Client: A lone histidine sits in the helical patch where this nanobody is modelled to meet its target, small ribosomal subunit protein uS15 from Dehalococcoides mccartyi.

The target sequence is: MDKQEKSLIINEFKKSENDTGSTEVQVALLTARIHQLTTHMIANKHDFHTKRSLLTLVGRRRRLLSYMRNNNGAGYQELIANLGLRK

The starting nanobody is: EVQLVESGGGVVQPGRSLRLSCAASGFIIFISNMHWVRQAPGKGLEWIGNIEIDENIDYNPSLKSLVTISRDDSTNTLYLQMNSLRAEDTAIYYCARVRRKLDSSGYLEEYVDSWGKGTLVTVSS

A model of the two together, with the target as the first chain:
């Protein structure tokens, strides 16, 4: 994921003008990266490096989402609804 | 700056097919909830369908057999394929970015964050 894509995602999910690292932003960045790696894996089924990276990112996102659910339930609900993750 | 630009409209004969495009800039389309909506002359807005990040697509049940929504992540572009067009499909077609927030009662509500200017499709007999 290039710097322009990262910047656009940060701008969309930031909680304030100076927010570059909130939980919302981090989950959004992970979700975009997971999507990109998933697309790559479908096209390149033997890439074990991509598979390991994908599993690592999914685990990290899950931990961040658990943190949000426990500490900001309303923010959690809005975020998973906007990212399509409730399933 | 967020911008949505629809294109591909025009005058077509009944029974023909048409593909509309929605070019997005200022945001990443594949992590957004994107909708197609249309407005026929003298009518209210009619929801066509939406696509989410995991490529889940929902359609208006009355239009499901006639339309297909797709997305090209590399060009940041949303598409609407329409088949077997009829005069009743004459409308301005819009793409929209829709966000969700909790209302004061704790229910999720959807609101349109950004609209395109629309592209006119005229199906003439």
């Amino acid at each position: 994921m290039d710097k322009q894509e990262k910047s656009l995602i940060i701008n969309e999910f930031k909680k304030s003008e100076n927010d570059t690292g909130s939980t919302e932003v981090q989950v959004a960045l992970l979700t975009a990266r997971i999507h990109q790696l998933t697309t790559h894996m479908i096209a390149n089924k033997h890439d074990f490096h991509t598979k390991r990276s994908l599993l690592t990112l999914v685990g990290r996102r899950r931990r961040l989402l658990s943190y949000m659910r426990n500490n900001n339930g309303a923010g959690y609900q809005e975020l998973i609804a906007n990212l399509g993750l409730r399933k | 700056e967020v911008q949505l630009v629809e294109s591909g409209g025009g005058v077509v004969q009944p029974g023909r097919s048409l593909r509309l495009s929605c070019a997005a800039s200022g945001f990443i389309i594949f992590i957004s909830n994107m909708h197609w909506v249309r407005q026929a002359p003298g009518k209210g807005l009619e929801w066509i369908g939406n696509i989410e990040i995991d490529e889940n697509i929902d359609y208006n049940p009355s239009l499901k057999s006639l339309v297909t929504i797709s997305r090209d992540d590399s060009t940041n572009t949303l598409y609407l394929q329409m088949n077997s067009l009829r005069a009743e499909d004459t409308a301005i077609y819009y793409c929209a970015r829709v966000r969700r927030k909790l209302d004061s009662s704790g229910y999720l509500e959807e609101y349109v964050d950004s609209w395109g200017k629309g592209t006119l499709v005229t199906v003439s007999s």

What surrounds that histidine?

Consultant: Numbering sequentially along each chain, with no antibody scheme, it is the target's His35. The binder's Phe30 in CDR1 and Ile53 in CDR2 pack against it, and framework Asp73 hydrogen-bonds to it. All structures and binding effects here are computed predictions, not measurements.

Client: The first mutant combines the binder swaps I53M and L102H. Ile53 rests on target His35, while Leu102 in CDR3 lies against target Ala74 and Glu78, its backbone hydrogen-bonded to the latter. Is the pair bad news for binding?

Consultant: Yes, it's predicted to be bad news. Met53 trades target His35 for Thr31. His102 keeps the leucine's contacts and adds a hydrogen bond to Glu78, so an extra bond is no guarantee of a better design. Either swap could be responsible.

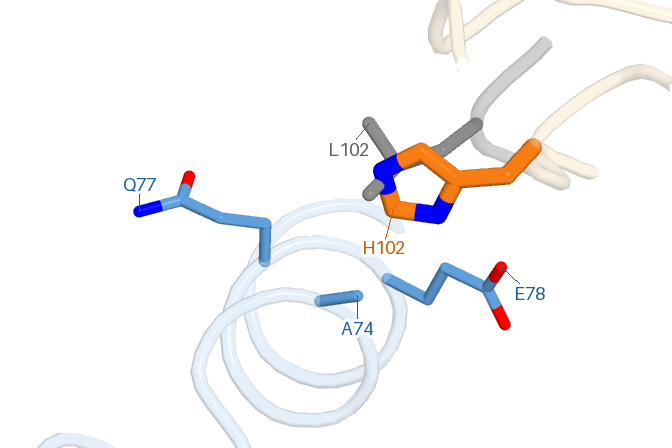
L102H beside target Ala74, Gln77 and Glu78, with the old side chain gray, the new one orange and target residues blue. The close-ups each come from a single predicted structure, whose polar contacts are dashed; the description keeps to bonds found in a majority of the models.

Client: Binder Phe30 packs against target Ala32, His35 and Gln36, and Lys101 grazes target Glu78. Does F30Y with K101R improve affinity?

Consultant: No, predicted affinity is steady, so the start stays. Tyr30 still covers Ala32 and His35 and hydrogen-bonds to target Glu5 and Gln36, though Ile53 leaves His35. Arg101 remains peripheral. The retained aromatic ring probably does much the same job.

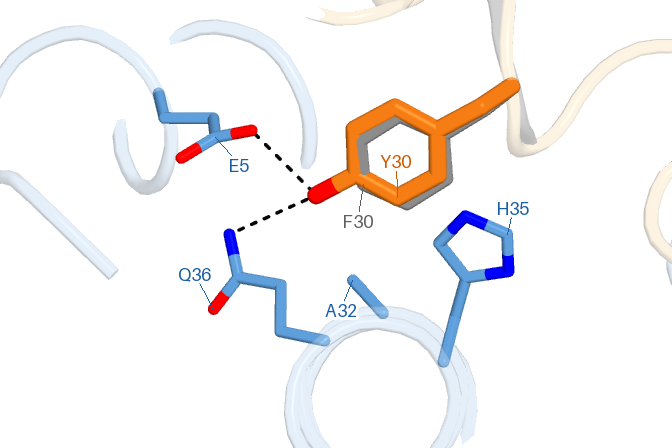
F30Y among target Glu5, Ala32, His35 and Gln36.

Client: With F30M and I53F, replacing both side chains that pack against target His35, would the binder hold on more firmly?

Consultant: No, less firmly, by the prediction. There is no reliable pose to read contacts from, so losing the ring at 30 and adding bulk at 53 both remain possible causes.

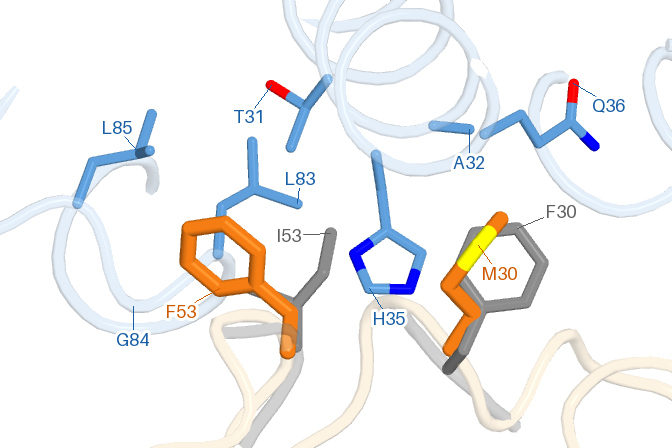
I53F and F30M near target Thr31, Ala32, His35, Gln36 and Leu83.

Client: Could F30S alone, removing the ring from target Ala32, His35 and Gln36, give a tighter hold?

Consultant: No, a looser hold is expected. The pose is uncertain, but this swap isolates position 30. Serine is probably too small and polar to cover the helix surface as phenylalanine or tyrosine does.

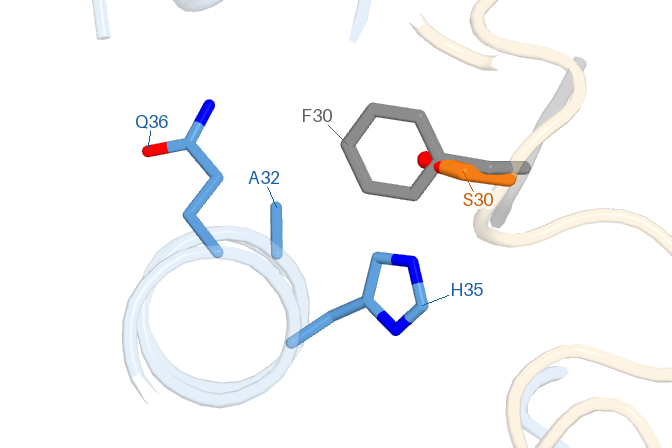
F30S beside target Ala32, His35 and Gln36.

Client: Binder Ile53 touches target His35, while its neighbour Asp54 has no lasting contact. Is I53L with D54Y bad news?

Consultant: No, neither good nor bad in the prediction. Leu53 packs against target Thr31 and His35, and Tyr54 also reaches His35, while binder Ile28 loses target Ile9. Leucine, similar in size and greasiness, seems an acceptable substitute in this pairing.

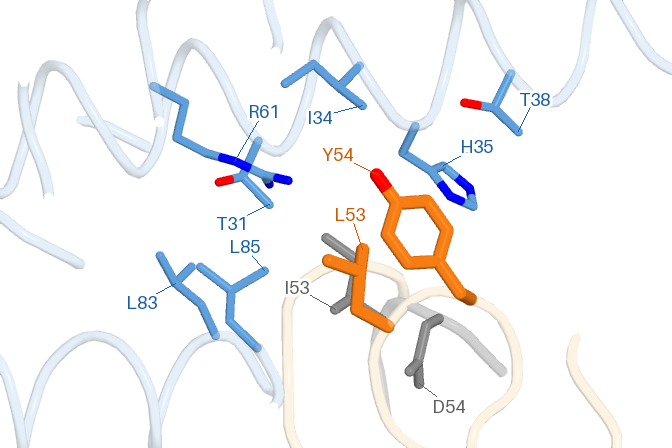
I53L and D54Y near target Thr31, His35, Arg61 and Leu85.

Client: Does D54Y by itself, replacing that unengaged aspartate, improve affinity?

Consultant: No, computed affinity is steady. Tyr54 now hydrogen-bonds to target Arg61 and leans on Leu85. Its partners differ between the two mutants, which suggests it has no strongly preferred niche.

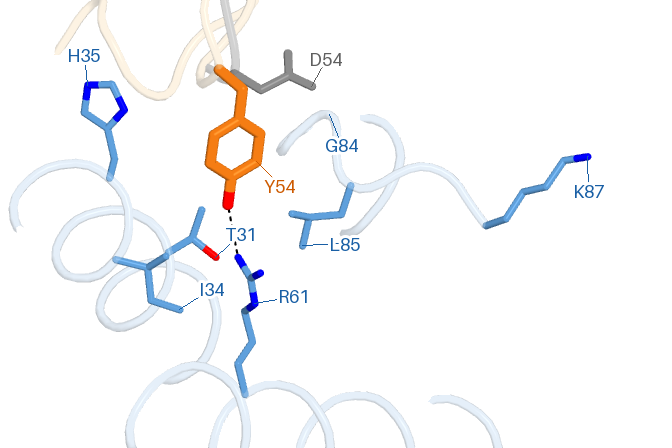
D54Y near target His35, Arg61 and Leu85.

Client: With I53Q at target His35 and L102T at target Ala74 and Glu78, would the binder hold on more firmly?

Consultant: No, less firmly, as modelled. Gln53 touches target Thr31 instead of His35. Thr102 keeps Ala74 but loses both the packing and the backbone bond with Glu78. Polar replacements may serve these packing positions poorly, though their effects can't be separated.

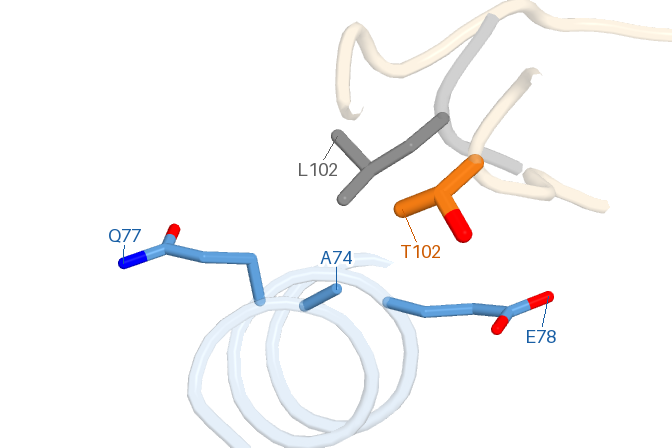
L102T beside target Ala74, Gln77 and Glu78.

Client: Phe27 in CDR1 brushes target Leu8 and Glu12, and Arg99 in CDR3 brushes target Glu12 and Asn82. Could F27M with R99S tighten the hold?

Consultant: No, the predicted hold stays similar. Met27 skims Leu8, Ser99 skims Asn82, and binder Arg97 adds packing to its salt bridge with Glu12. Such light contacts probably leave little to lose.

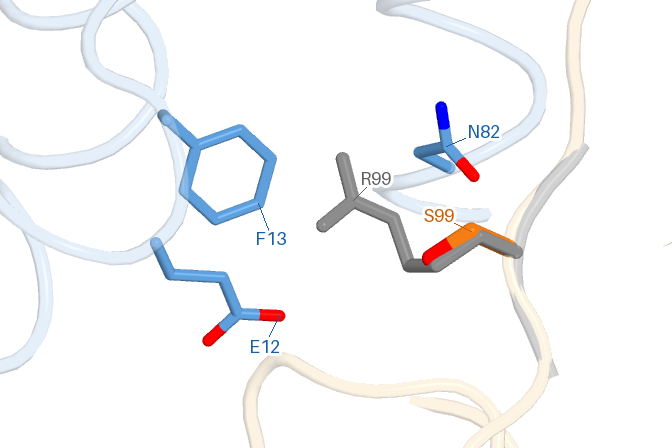
R99S near target Glu12, Phe13 and Asn82.

Client: Glu52 in CDR2 only just reaches target Gly84, and Leu102 sits on target Ala74 and Glu78. Is E52N with L102R bad news?

Consultant: Yes, bad news for modelled binding. Asn52 stays marginal, while Arg102 keeps the old contacts and adds target Gln77, without forming a salt bridge to Glu78. Binder Leu108 shifts from target Ala81 to Glu78, as in the L102H mutant, so CDR3 may be seated less well.

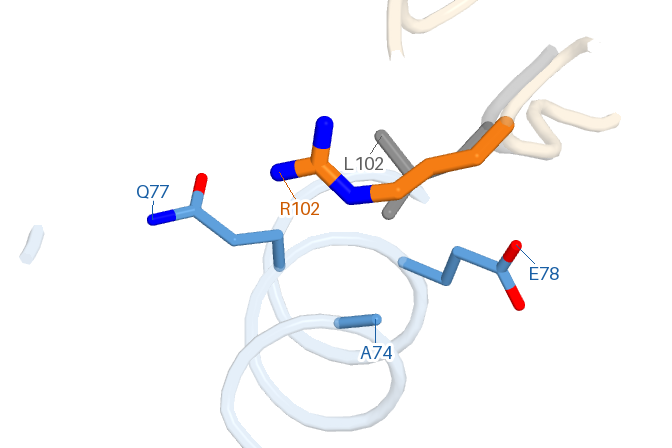
L102R beside target Ala74, Gln77 and Glu78.

Client: Asp113 in CDR3 makes no stable contact with the target. Does D113I improve affinity?

Consultant: Yes, predicted affinity improves, and this replaces the start as the best design so far. Ile113 has no stable contact either, but binder Arg99 gains a hydrogen bond to the backbone of target Glu12, while Ile28 loses target Ile9. The benefit looks indirect: removing a negative charge may free Arg99 or reshape the loop.

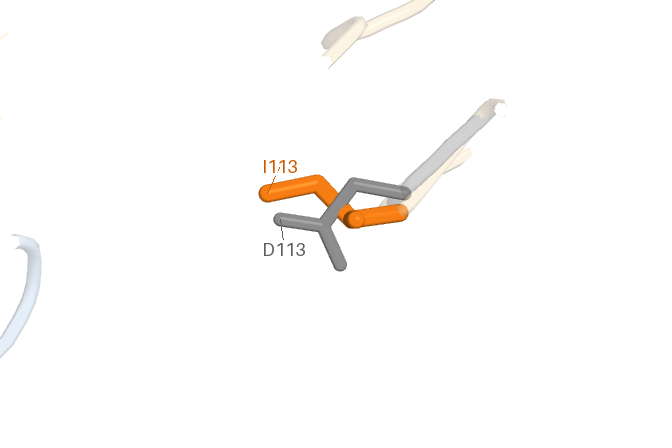
D113I, with no target residue close enough to be drawn.

Client: In that design, Ile31 of CDR1 nestles among target Ile9, Phe13, Ala28, Ala32 and Leu83, and Arg99 has its new bond. With I31W and R99N, would the binder hold on more firmly?

Consultant: No, far less firmly, says the prediction, and no dependable pose emerges. Tryptophan is plausibly too large for that hydrophobic pocket, though losing Arg99 may contribute.

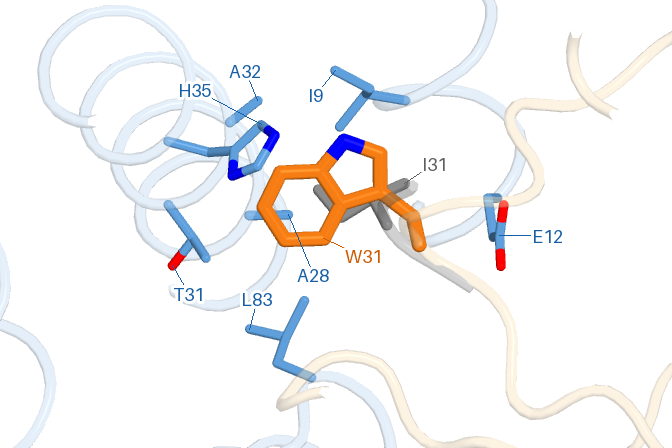
I31W among target Ile9, Ala28, Ala32 and Leu83.

Client: Could I31V, in the same pocket, give a tighter hold when paired with N56S, at a CDR2 position with no regular contact?

Consultant: No, the computed hold is looser. Val31 keeps target Ile9, Phe13 and Ala32 but misses Ala28 and Leu83, and binder Ile53 slips off target His35. Ser56 stays unengaged. An underfilled pocket is the likelier cause, although the valine isn't tested alone.

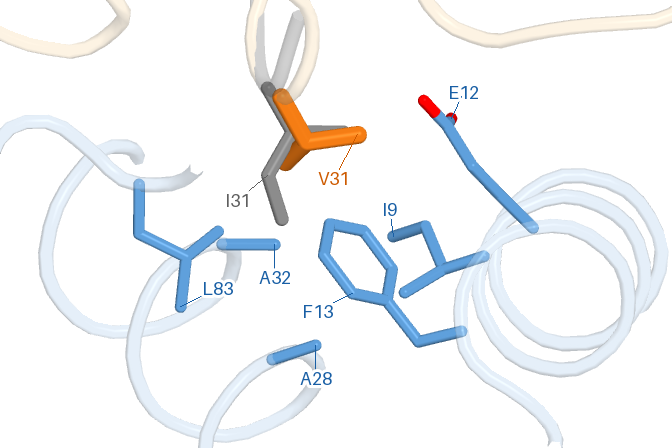
I31V among target Ile9, Phe13, Ala28, Ala32 and Leu83.

Client: Met34 in CDR1 has no steady partner on the target, while Arg99 bonds to the backbone of target Glu12. Is M34V with R99K bad news?

Consultant: No, it's good news for predicted binding, and both swaps join D113I in the best design so far. Lys99 forms a salt bridge with Glu12. Val34 stays off the interface, yet CDR1 gains contacts: Ile28 with target Ile9, Ile31 with target Thr31, and Asn33 with the backbone of target Asn82. Binder Ile53 loses a contact with Thr31. Lysine may place its charge better, and valine may settle CDR1, but neither can take sole credit.

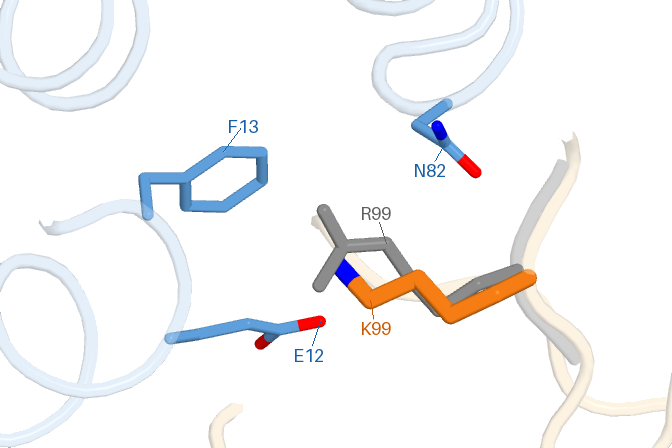
R99K near target Glu12, Phe13 and Asn82.

Client: Asn33 now has that hydrogen bond, and Leu102 still covers target Ala74 and Glu78. Does N33F with L102F improve affinity?

Consultant: No, predicted affinity drops. Phe33, whose side chain cannot hydrogen-bond, loses target Asn82. Phe102 keeps the leucine's contacts and adds target Gln77, but binder Leu108 comes off target Ala81. Either loss could matter.

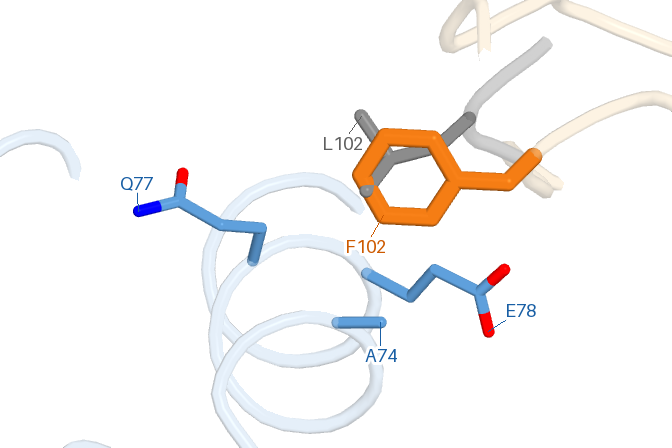
L102F beside target Ala74, Gln77 and Glu78.

Client: Binder Glu52 grazes target Gly84, and Glu109 in CDR3 has no persistent contact. With E52D and E109Y, would the binder hold on more firmly?

Consultant: Yes, more firmly in the prediction, so both are carried into the best design so far. Neither Asp52 nor Tyr109 steadily touches the target, and the contacts don't explain the gain. Shedding negative charge near a site with several glutamates is one possibility.

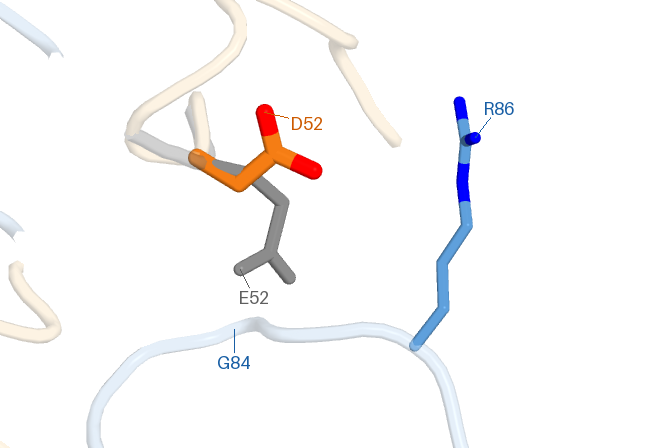
E52D near target Gly84 and Arg86.

Client: Could F27E, replacing the ring that lightly touches target Leu8 and Glu12, tighten the hold?

Consultant: No, a much looser hold is predicted. Glu27 puts a negative charge close to Glu12. Binder Lys99 loses its packing there, Ile31 loses target Ile9, and Asn33 loses its bond to target Asn82. Since methionine is tolerated at 27 in an earlier pair, repulsion is a likelier cause than the missing ring.

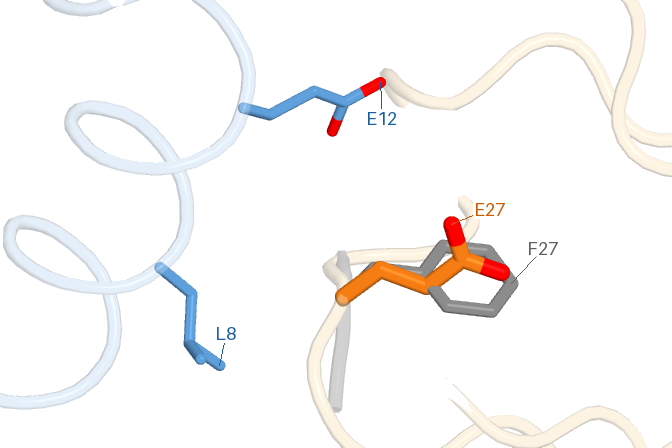
F27E beside target Leu8 and Glu12.

Client: Binder Ile28 lies across target Glu5, Leu8 and Ile9. Ile53 packs against target His35 and now bonds to it through its own backbone. Is I28L with I53P bad news?

Consultant: Yes, it's expected to be bad news. Leu28 keeps the same partners, but Pro53 leaves His35 for target Leu83, and Ile31 loses target Ile9 and Ala28. Proline has no backbone NH and restricts loop shape, making it the likelier culprit.

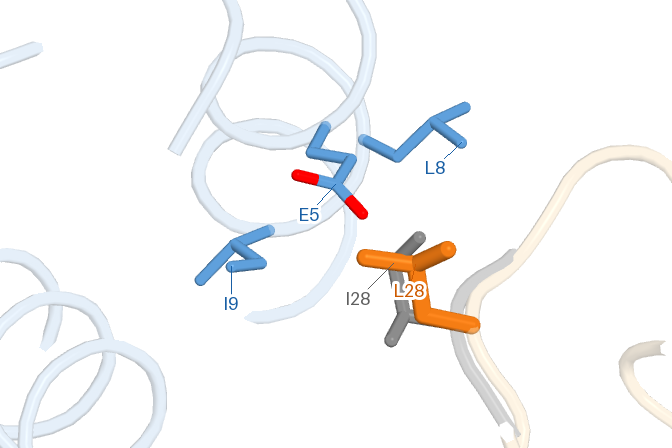
I28L beside target Glu5, Leu8 and Ile9.

Client: Does I28V alone, trimming the side chain on target Glu5, Leu8 and Ile9, improve affinity?

Consultant: No, modelled affinity is steady, and the swap isn't kept. Val28 reaches the same residues, so a smaller branched side chain apparently suffices here.

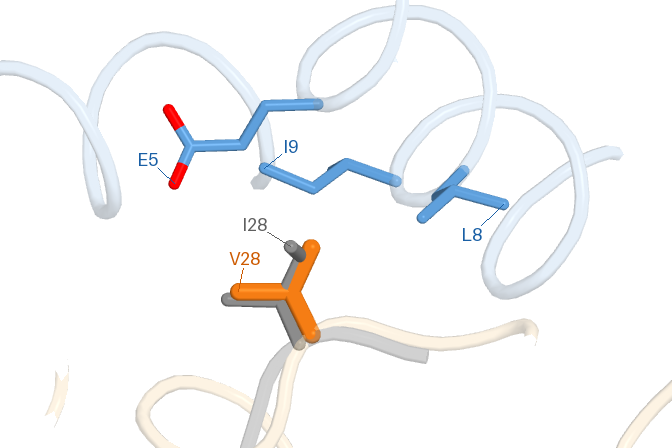
I28V beside target Glu5, Leu8 and Ile9.

Client: Binder Phe30 covers target Ala32, His35 and Gln36, and Asn33 bonds to the backbone of target Asn82. With F30L and N33D, would the binder hold on more firmly?

Consultant: No, far less firmly, as computed. Leu30 retains only His35, and Asp33 loses the bond. Binder Ile31 also loses target Ala28 and Thr31, and Leu108 loses target Ala81. Leucine probably covers less than a ring, and aspartate cannot donate a hydrogen bond as asparagine does. Both may contribute.

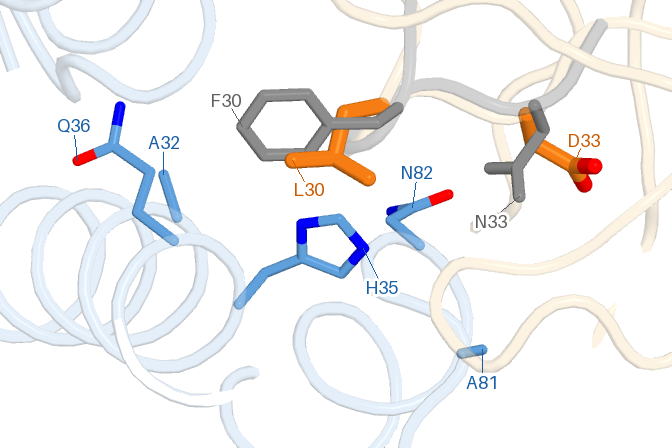
F30L and N33D near target Ala32, His35, Gln36, Ala81 and Asn82.

Client: Which design comes out best overall?

Consultant: The one carrying M34V, E52D, R99K, E109Y and D113I. It is predicted to bind far better than the start, with a confidently modelled interface.

Its sequence is: EVQLVESGGGVVQPGRSLRLSCAASGFIIFISNVHWVRQAPGKGLEWIGNIDIDENIDYNPSLKSLVTISRDDSTNTLYLQMNSLRAEDTAIYYCARVKRKLDSSGYLYEYVISWGKGTLVTVSS

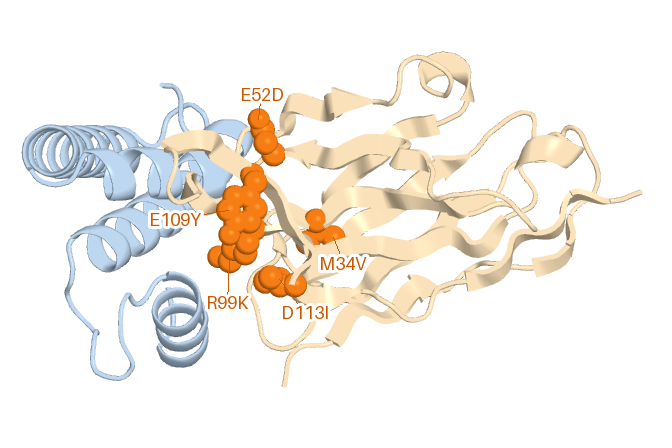
The whole final complex, with the target pale blue, the binder pale orange and side chains that differ from the start as orange spheres.

Client: What does this target want from a binder?

Consultant: The predictions favor a closely fitted, hydrophobic CDR1. That means an aromatic ring at binder position 30 over target Ala32 and His35, isoleucine at 31 in the pocket around target Ile9, Phe13 and Leu83, and isoleucine or valine at 28. Isoleucine or leucine at 53 suits target His35, while Leu102 and Leu108 cover target Ala74, Glu78 and Ala81.

They also favor positive and polar partners for target Glu12: salt bridges from binder Arg97 and Lys99, and a hydrogen bond from Ser32. Binder Asn33 and Arg100 add hydrogen bonds around target Ala81 and Asn82, as Asp73 does at target His35. Fewer acidic residues in CDR3 appear helpful, even away from direct contact.

The predictions argue most directly against negative charge at 27 and a small polar residue at 30. On the weaker evidence of paired swaps, they also discourage resizing Ile31, replacing Asn33 or Leu102, and straying from isoleucine or leucine at 53.